# Reading a minibinder's interface with a demethylase

The surface this binder covers on its target, a demethylase, has two neighbouring parts. One is a helical stretch that mixes charged side chains with small, nonpolar ones. The other is a loop that begins hydrophobic and turns polar and acidic.

The target sequence, which may be a single domain of the protein, is: MANIKDNKKGFKVIQISRKELVEELGQYGAIGICDYCNETASTGYYIAVLNQWFCPKCYQEWYHRATYYPEDAKVENRNFEFYKNIFGL

The starting design, a helical minibinder of 87 residues, is: SARRRFKRNVRRFKRILREFGELAKNDPKAKKARRLIKKLRKMLDKAEERGETRISREFKRTFKKLFRIIHKLYGADKVLEILEKDN

Here is the predicted structure of the unmutated complex.
Amino acid sequence: MANIKDNKKGFKVIQISRKELVEELGQYGAIGICDYCNETASTGYYIAVLNQWFCPKCYQEWYHRATYYPEDAKVENRNFEFYKNIFGL
Amino acid sequence: SARRRFKRNVRRFKRILREFGELAKNDPKAKKARRLIKKLRKMLDKAEERGETRISREFKRTFKKLFRIIHKLYGADKVLEILEKDN
């Protein structure tokens, strides 16, 4: 059950389970393995500005250090809209 | 450490590759999948020999190609069953 994850820094983030990734995006190679640490996770966060899916630990570590840059908005919005449409959000 | 995380990841990928191999071993439609499994296993063996500490981009790109084939041939439920095994 994919959900848009609110955050105070303005990043566009979707919480997506491994099951949802494999069911909806497996044809594109989405595998439910964290793009940062390569560990498996049953749930994680698609980070549109990175176009990557992180496990909860790597998401929190990234979020703590991350700064939002307005010049990224165009690529972020394109990535985000693609995922929103796939998951009906 | 980076080296210990790498070894854990390699063990996991080797298990997944073994499971995909069992799925594909007698399937005439899975010839390309079997070739990719062999290639990926060689990449992991080489990375271990070289003392690497990260899974390479080439490995991940090739694994995604294999995953697309396995998903197409056997479906999401079978793939999830393999990914969700406790090892």

The binder's first helix meets the target loop around Ile33, Cys37, Asn38 and Glu39. Its third helix lies across target Val22 and the stretch from Gly26 to Ile31, and its fourth covers target Arg18, Lys19, Val22 and Glu23.

Every structure and every change in binding here is a computed prediction, with no measurement to confirm it. Each mutant is made from the current lead, the best design so far, and its mutations are kept only if it improves on that lead.

## The target loop and the helix beside it

Does changing binder asparagine 9 to glutamine, arginine 68 to lysine and histidine 71 to phenylalanine weaken or strengthen the association? It is predicted to weaken it, so the starting design stays. In that design, binder Asn9 and His71 hydrogen-bond to the backbone of target Cys37 and Val22 respectively, while Arg68 rests against target Gln27 and Tyr28. A phenylalanine side chain cannot make the histidine's hydrogen bond, which may matter. However, the mutant cannot be placed reliably on the target, and no single mutation can be blamed.

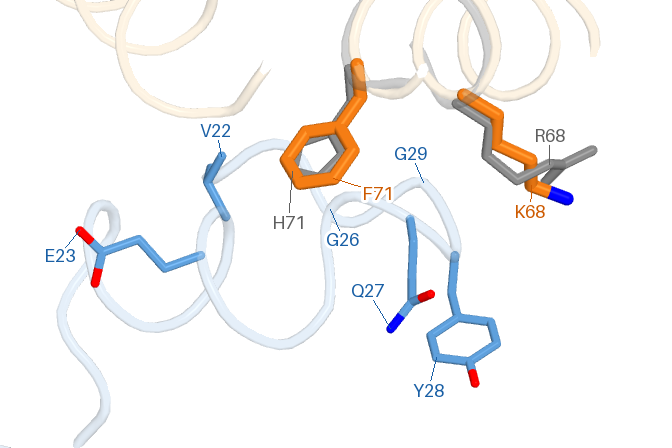
Binder arginine 68 to lysine and histidine 71 to phenylalanine near target Val22, Gly26, Gln27 and Tyr28, with old side chains gray, new ones orange and target residues blue. In every panel, a dashed line is a polar contact in that particular model; the text counts only contacts that most of the models share.

What would you predict for target engagement when binder lysine 60 changes to arginine? Probably much stronger engagement. Lys60, in the third helix, only grazes target Asp35 and Asn38. Arg60 forms a salt bridge with target Asp35, hydrogen-bonds to Asn38 and to the backbone of Ile33 and Cys34, and leans on Ile33. Both side chains are positive, so the gain likely comes from arginine's broad guanidinium group, which can donate hydrogen bonds in several directions at once. This mutant becomes the current lead.

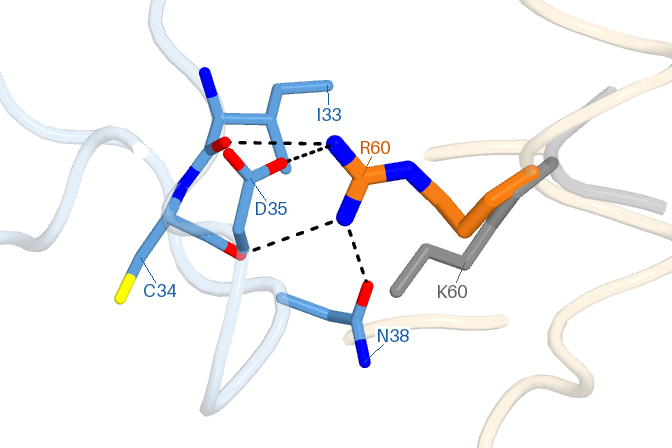
Binder lysine 60 to arginine, with target Ile33, Cys34, Asp35 and Asn38.

Can you explain what binder arginine 5 to leucine and histidine 71 to leucine do to binding? They impair predicted binding. Leu5 keeps the arginine's contacts with target Cys37 and Glu39. Leu71 still touches target Gly26 but loses the hydrogen bond to the Val22 backbone, and nearby binder Phe67 slips off target Gly26 and Gly29. That makes position 71 the likelier cause, though the pair does not isolate it.

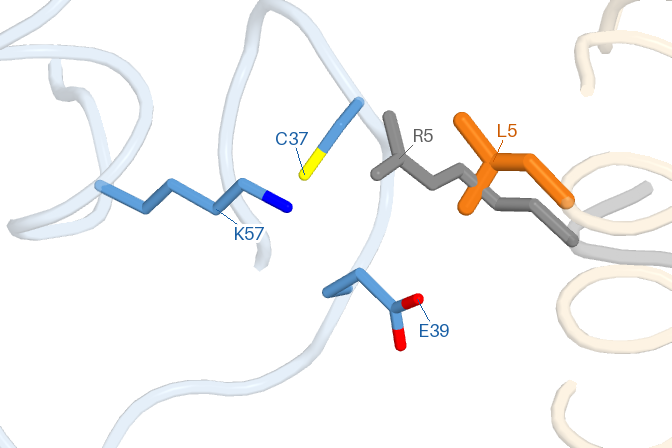
Binder arginine 5 to leucine, with target Cys37, Glu39 and Lys57.

Would you expect binder phenylalanine 13 to tyrosine to destabilise the complex? Yes, the complex is likely destabilised. Either ring reaches from the first helix to target Ile33, and tyrosine even adds packing and a hydrogen bond with target Asn38. The contacts do not explain the loss. One possibility is that stripping water from the hydroxyl costs more than the new bond returns.

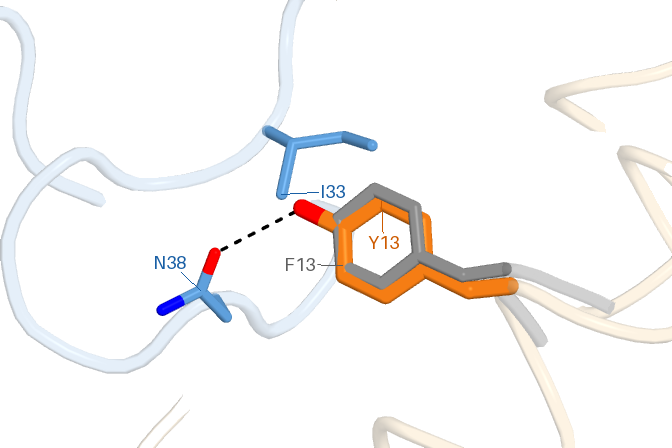
Binder phenylalanine 13 to tyrosine, with target Ile33 and Asn38.

Is changing binder arginine 54 to tryptophan, isoleucine 55 to leucine and phenylalanine 67 to methionine expected to increase affinity? No; a large decrease is expected. In the current lead's loop, Arg54 hydrogen-bonds to the backbone of target Tyr36 and Ile55 touches target Asn38. Binder Phe67 spreads over target Val22, Gly26, Gly29 and Ile31. Glycines leave the backbone exposed, which may suit a flat ring better than a flexible methionine, but the mutant gives no dependable structure in which to check this.

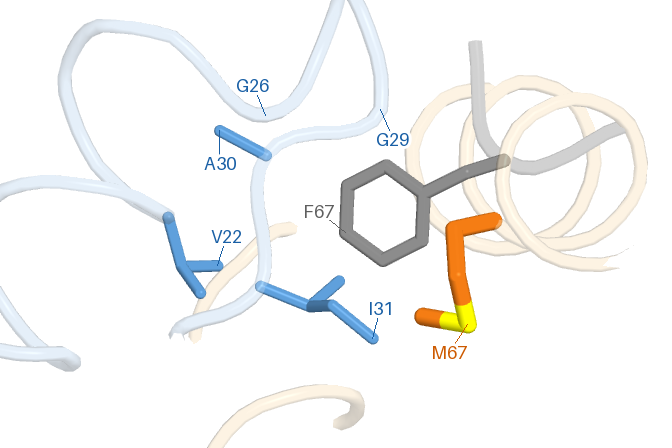
Binder phenylalanine 67 to methionine, with target Val22, Gly26, Gly29, Ala30 and Ile31.

Does the mutant with binder arginine 12 to asparagine, arginine 68 to phenylalanine and valine 79 to arginine associate more weakly or more strongly? Far more weakly, by prediction, and its position on the target is uncertain. Binder Arg12 normally forms a salt bridge with target Glu39, which a neutral asparagine cannot do. Binder Arg68 lies along target Gln27 to Gly29, and Val79 meets target Val22, a nonpolar partner unlikely to welcome a charge. Any of these mutations could contribute.

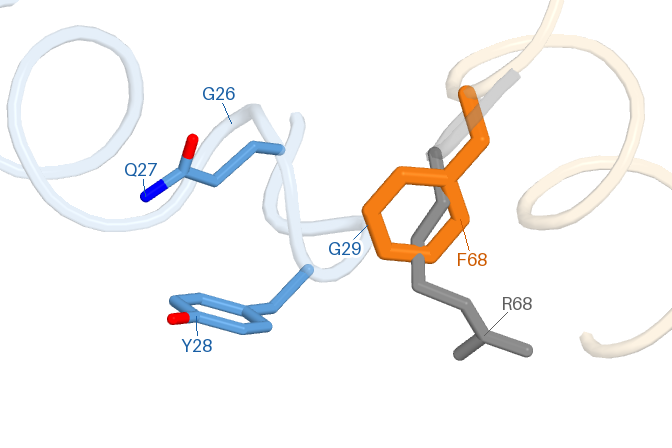
Binder arginine 68 to phenylalanine, with target Gly26, Gln27, Tyr28 and Gly29.

## The first helix and the polar end of the target loop

What consequence would you predict for binder asparagine 9 to histidine alone? Probably much weaker engagement. The Asn9 amide hydrogen-bonds to the backbone of target Cys37 and sits against Asn38. With histidine, no convincing bound arrangement emerges. Because this is the only mutation, position 9 itself is sensitive, perhaps because a rigid ring cannot present its hydrogen bond as an amide does.

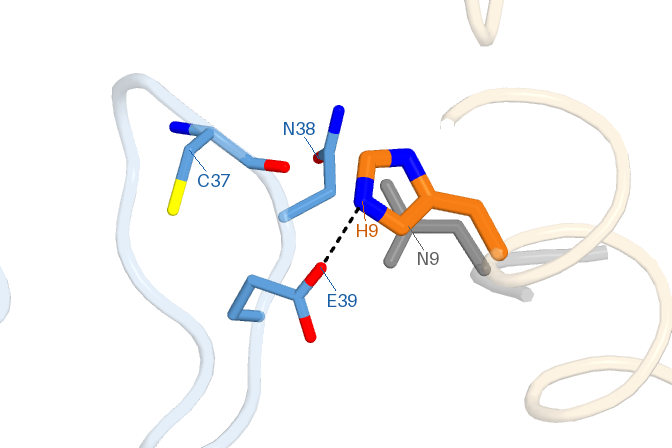
Binder asparagine 9 to histidine, with target Cys37, Asn38 and Glu39.

What do binder asparagine 9 to glutamine, phenylalanine 13 to methionine and glutamate 84 to histidine do to binding? They severely impair it in the prediction. The mutations alter the amide facing target Cys37, remove the ring on target Ile33 and take away a negative charge that just reaches target Arg18. The mutant's placement is too uncertain to show which matters.

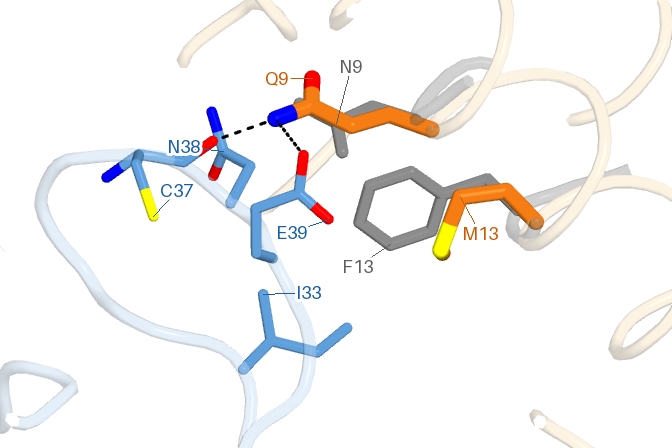
Binder asparagine 9 to glutamine and phenylalanine 13 to methionine, with target Ile33, Cys37, Asn38 and Glu39.

Would you expect binder arginine 5 to proline and arginine 12 to tyrosine to destabilise the complex? Yes, likely by a wide margin. Where Arg5 lies against target Cys37 and Glu39, Pro5 only brushes Glu39. Tyr12 keeps contact with target Thr40 but loses the salt bridge to Glu39 and the hydrogen bond to the Asn38 backbone. Binder Arg60 also lets go of target Ile33. Removing positive charge beside an acidic loop is plausibly costly, and proline may disturb the helix too.

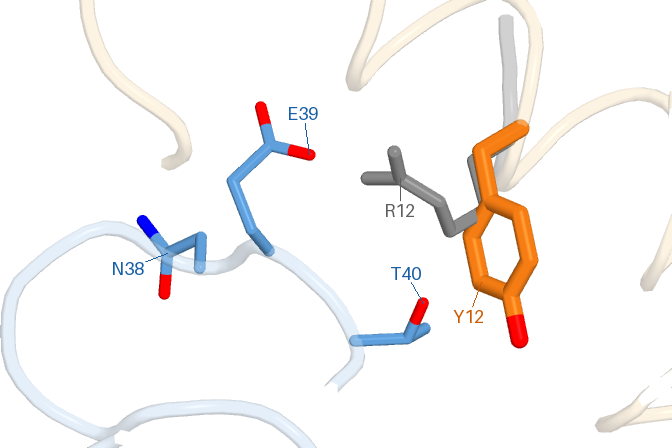
Binder arginine 12 to tyrosine, with target Asn38, Glu39 and Thr40.

Is affinity expected to rise with binder arginine 5 to leucine, arginine 8 to valine and asparagine 9 to aspartate? No; a steep fall is expected. Leu5 and Val8 make no lasting contact, and target Glu39 loses its salt bridges to binder positions 8 and 12. Asp9 hydrogen-bonds to target Asn38 in place of the Cys37 backbone. Each mutation makes this helix less positive, which probably suits the acidic loop poorly.

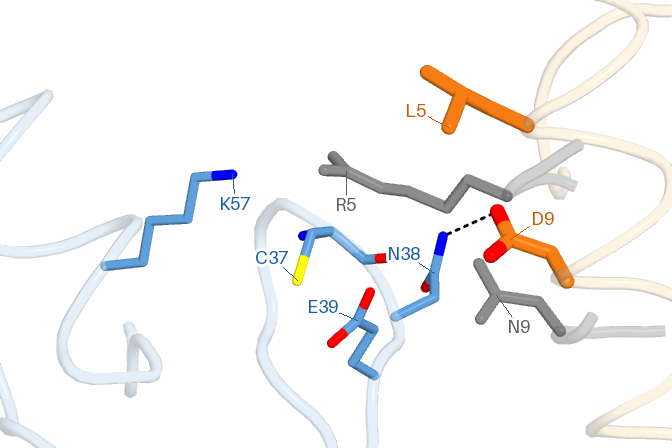
Binder asparagine 9 to aspartate and arginine 5 to leucine, with target Cys37, Asn38, Glu39 and Lys57.

## The patch around target Val22 and Ile31

Do binder phenylalanine 63 to tryptophan and leucine 83 to glutamate weaken or strengthen the association? They are predicted to weaken it greatly, leaving no trustworthy bound structure. In the current lead, both residues touch target Ile31, and Leu83 also meets target Arg18. Glutamate could in principle pair with that arginine, but it brings charge to a hydrophobic contact, and tryptophan may be too bulky for the site.

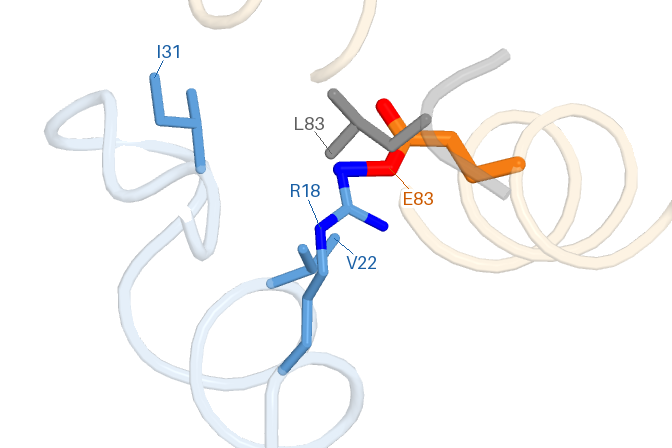
Binder leucine 83 to glutamate, with target Arg18, Val22 and Ile31.

What would you predict for binder phenylalanine 13 to tyrosine, arginine 54 to methionine and leucine 80 to methionine? Probably far weaker engagement. Tyr13 is already unfavourable alone, and a methionine side chain cannot replace Arg54's hydrogen bond to target Tyr36. Binder Leu80 normally nestles against target Arg18, Lys19 and Val22. Whether methionine can do the same is unknown, as this mutant has no well-defined seat on the target.

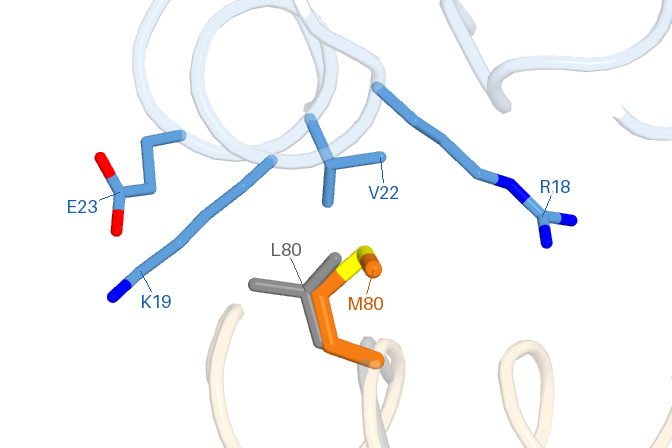
Binder leucine 80 to methionine, with target Arg18, Lys19, Val22 and Glu23.

Can you explain what binder phenylalanine 63 to proline does to binding? It sharply impairs modelled binding. The ring's contact with target Ile31 disappears, and Pro63 scarcely reaches target Ile33. Over on the first helix, binder Asn9 loses its hold on target Cys37 and Asn38. Proline lacks the backbone NH that a helix needs, so a distorted third helix may be shifting other parts of the interface.

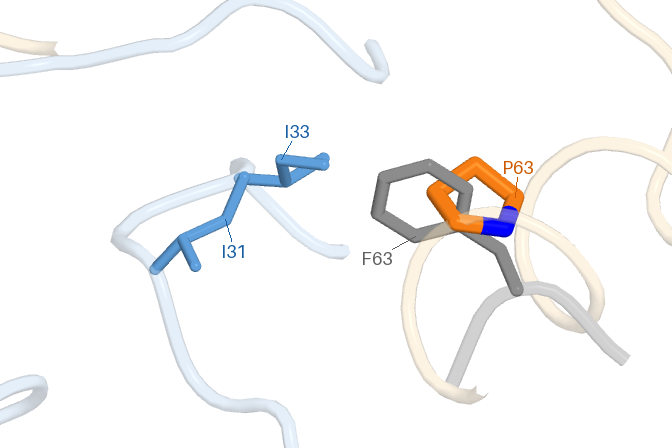
Binder phenylalanine 63 to proline, with target Ile31 and Ile33.

Would you expect binder arginine 54 to tyrosine, arginine 68 to leucine and leucine 80 to tryptophan to destabilise the complex? Yes, it is likely much less stable. The arginines that meet the backbone of target Tyr36 and the stretch around target Tyr28 are gone, and a large indole may crowd the site on the target helix that leucine fills. These remain guesses, since the mutant's contacts cannot be modelled with confidence.

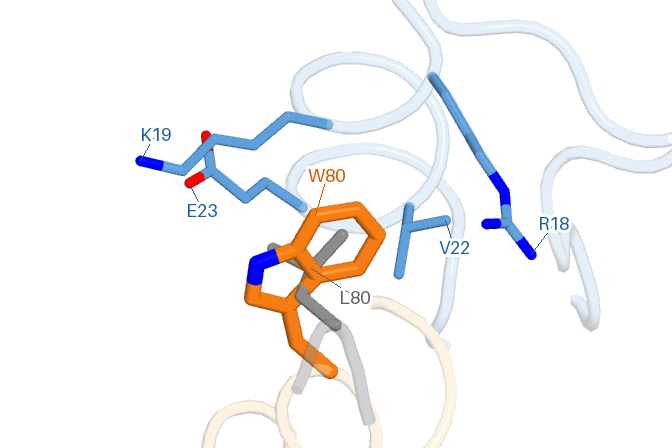
Binder leucine 80 to tryptophan, with target Arg18, Lys19, Val22 and Glu23.

## The third helix and the edges of the interface

Are binder lysine 64 to valine and arginine 68 to lysine expected to increase affinity? Yes, an increase is expected. Val64 touches target Gly29 as the lysine does, while Lys68 keeps target Tyr28 and Gly29 but leaves Gln27. Elsewhere, binder Arg60 gains packing against target Ile31 and Asp35, and binder His71 reaches target Gln27, although binder Phe67 and Val79 lose target Gly29 and Val22 respectively. The benefit may come from this resettling and cannot be assigned to either mutation. Both join Arg60 in the current lead.

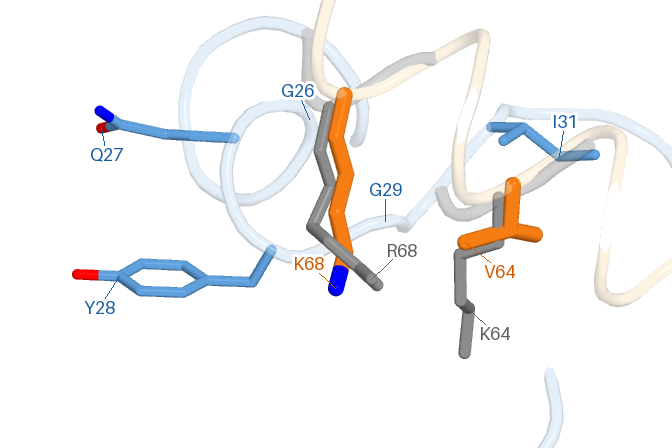
Binder arginine 68 to lysine and lysine 64 to valine, with target Gln27, Tyr28, Gly29 and Ile31.

Does changing binder asparagine 9 to glutamine, leucine 66 to alanine and asparagine 87 to aspartate weaken or strengthen the association? It is predicted to strengthen it, and all three mutations enter the current lead. Gln9 preserves the hydrogen bond to the backbone of target Cys37 and adds one to Glu39. At the binder's tail, Asp87 forms a salt bridge with target Arg18, where asparagine has no stable contact. Position 66 has no steady partner on the target either way. The new polar bonds plausibly outweigh losses such as binder Arg12's bond to the target Asn38 backbone. Gln9 also appears in earlier losing mutants, so a group's outcome is no verdict on each member.

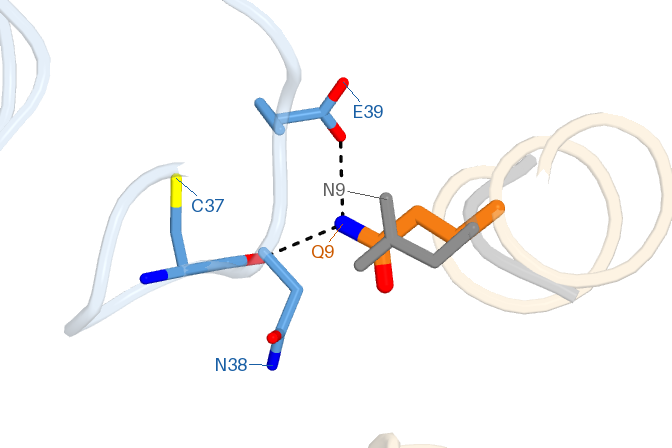
Binder asparagine 9 to glutamine, with target Cys37, Asn38 and Glu39.

What would you predict for binder glutamine 9 to histidine, arginine 60 to phenylalanine and lysine 68 to phenylalanine? Probably much weaker engagement, with no reliable placement on the target. Phe60 cannot reproduce arginine's salt bridge to target Asp35 or its hydrogen bonds to the loop, and His9 has already fared badly alone. Any effect of Phe68, replacing the lysine beside target Tyr28, cannot be separated from these.

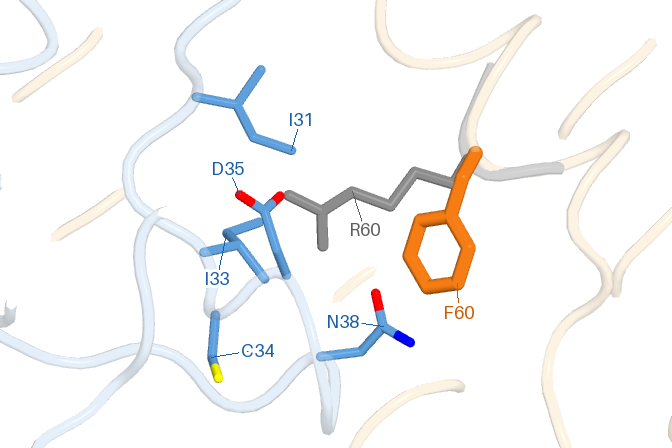
Binder arginine 60 to phenylalanine, with the mutant laid onto the earlier design's pose beside target Ile31, Ile33, Cys34, Asp35 and Asn38.

## The whole interface

The best design overall carries Gln9, Arg60, Val64, Ala66, Lys68 and Asp87. It is predicted to bind far better than the starting design, and its interface is modelled with confidence.

Its sequence is: SARRRFKRQVRRFKRILREFGELAKNDPKAKKARRLIKKLRKMLDKAEERGETRISREFRRTFVKAFKIIHKLYGADKVLEILEKDD

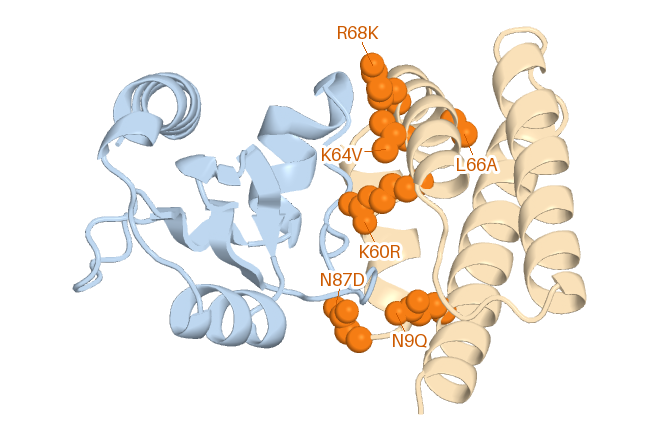
The whole final complex, with the target pale blue, the binder pale orange and side chains that differ from the start shown as orange spheres.

So what does this target want from a binder? At the polar loop, the predictions favour positive charge and hydrogen-bond donors. The clearest case is arginine at binder position 60, which engages target Asp35, Asn38 and the nearby backbone. Alongside it, they favour an amide at binder position 9 for the backbone of target Cys37, and an arginine at position 12 for target Glu39.

On the nonpolar surface, the favoured designs keep binder Phe13 on target Ile33, Phe63 and Phe67 around target Ile31, and Leu80 and Leu83 against the target helix, with binder His71 bonded to the backbone of target Val22. Binder Val64, Lys68 and Asp87 suit the edges, though their support comes only from combined mutations.

The predictions disfavour histidine at binder position 9, tyrosine at 13 and proline at 63, each on its own. Less directly, they argue against stripping positive charge from the first helix and against putting bulkier or charged side chains into the hydrophobic contacts.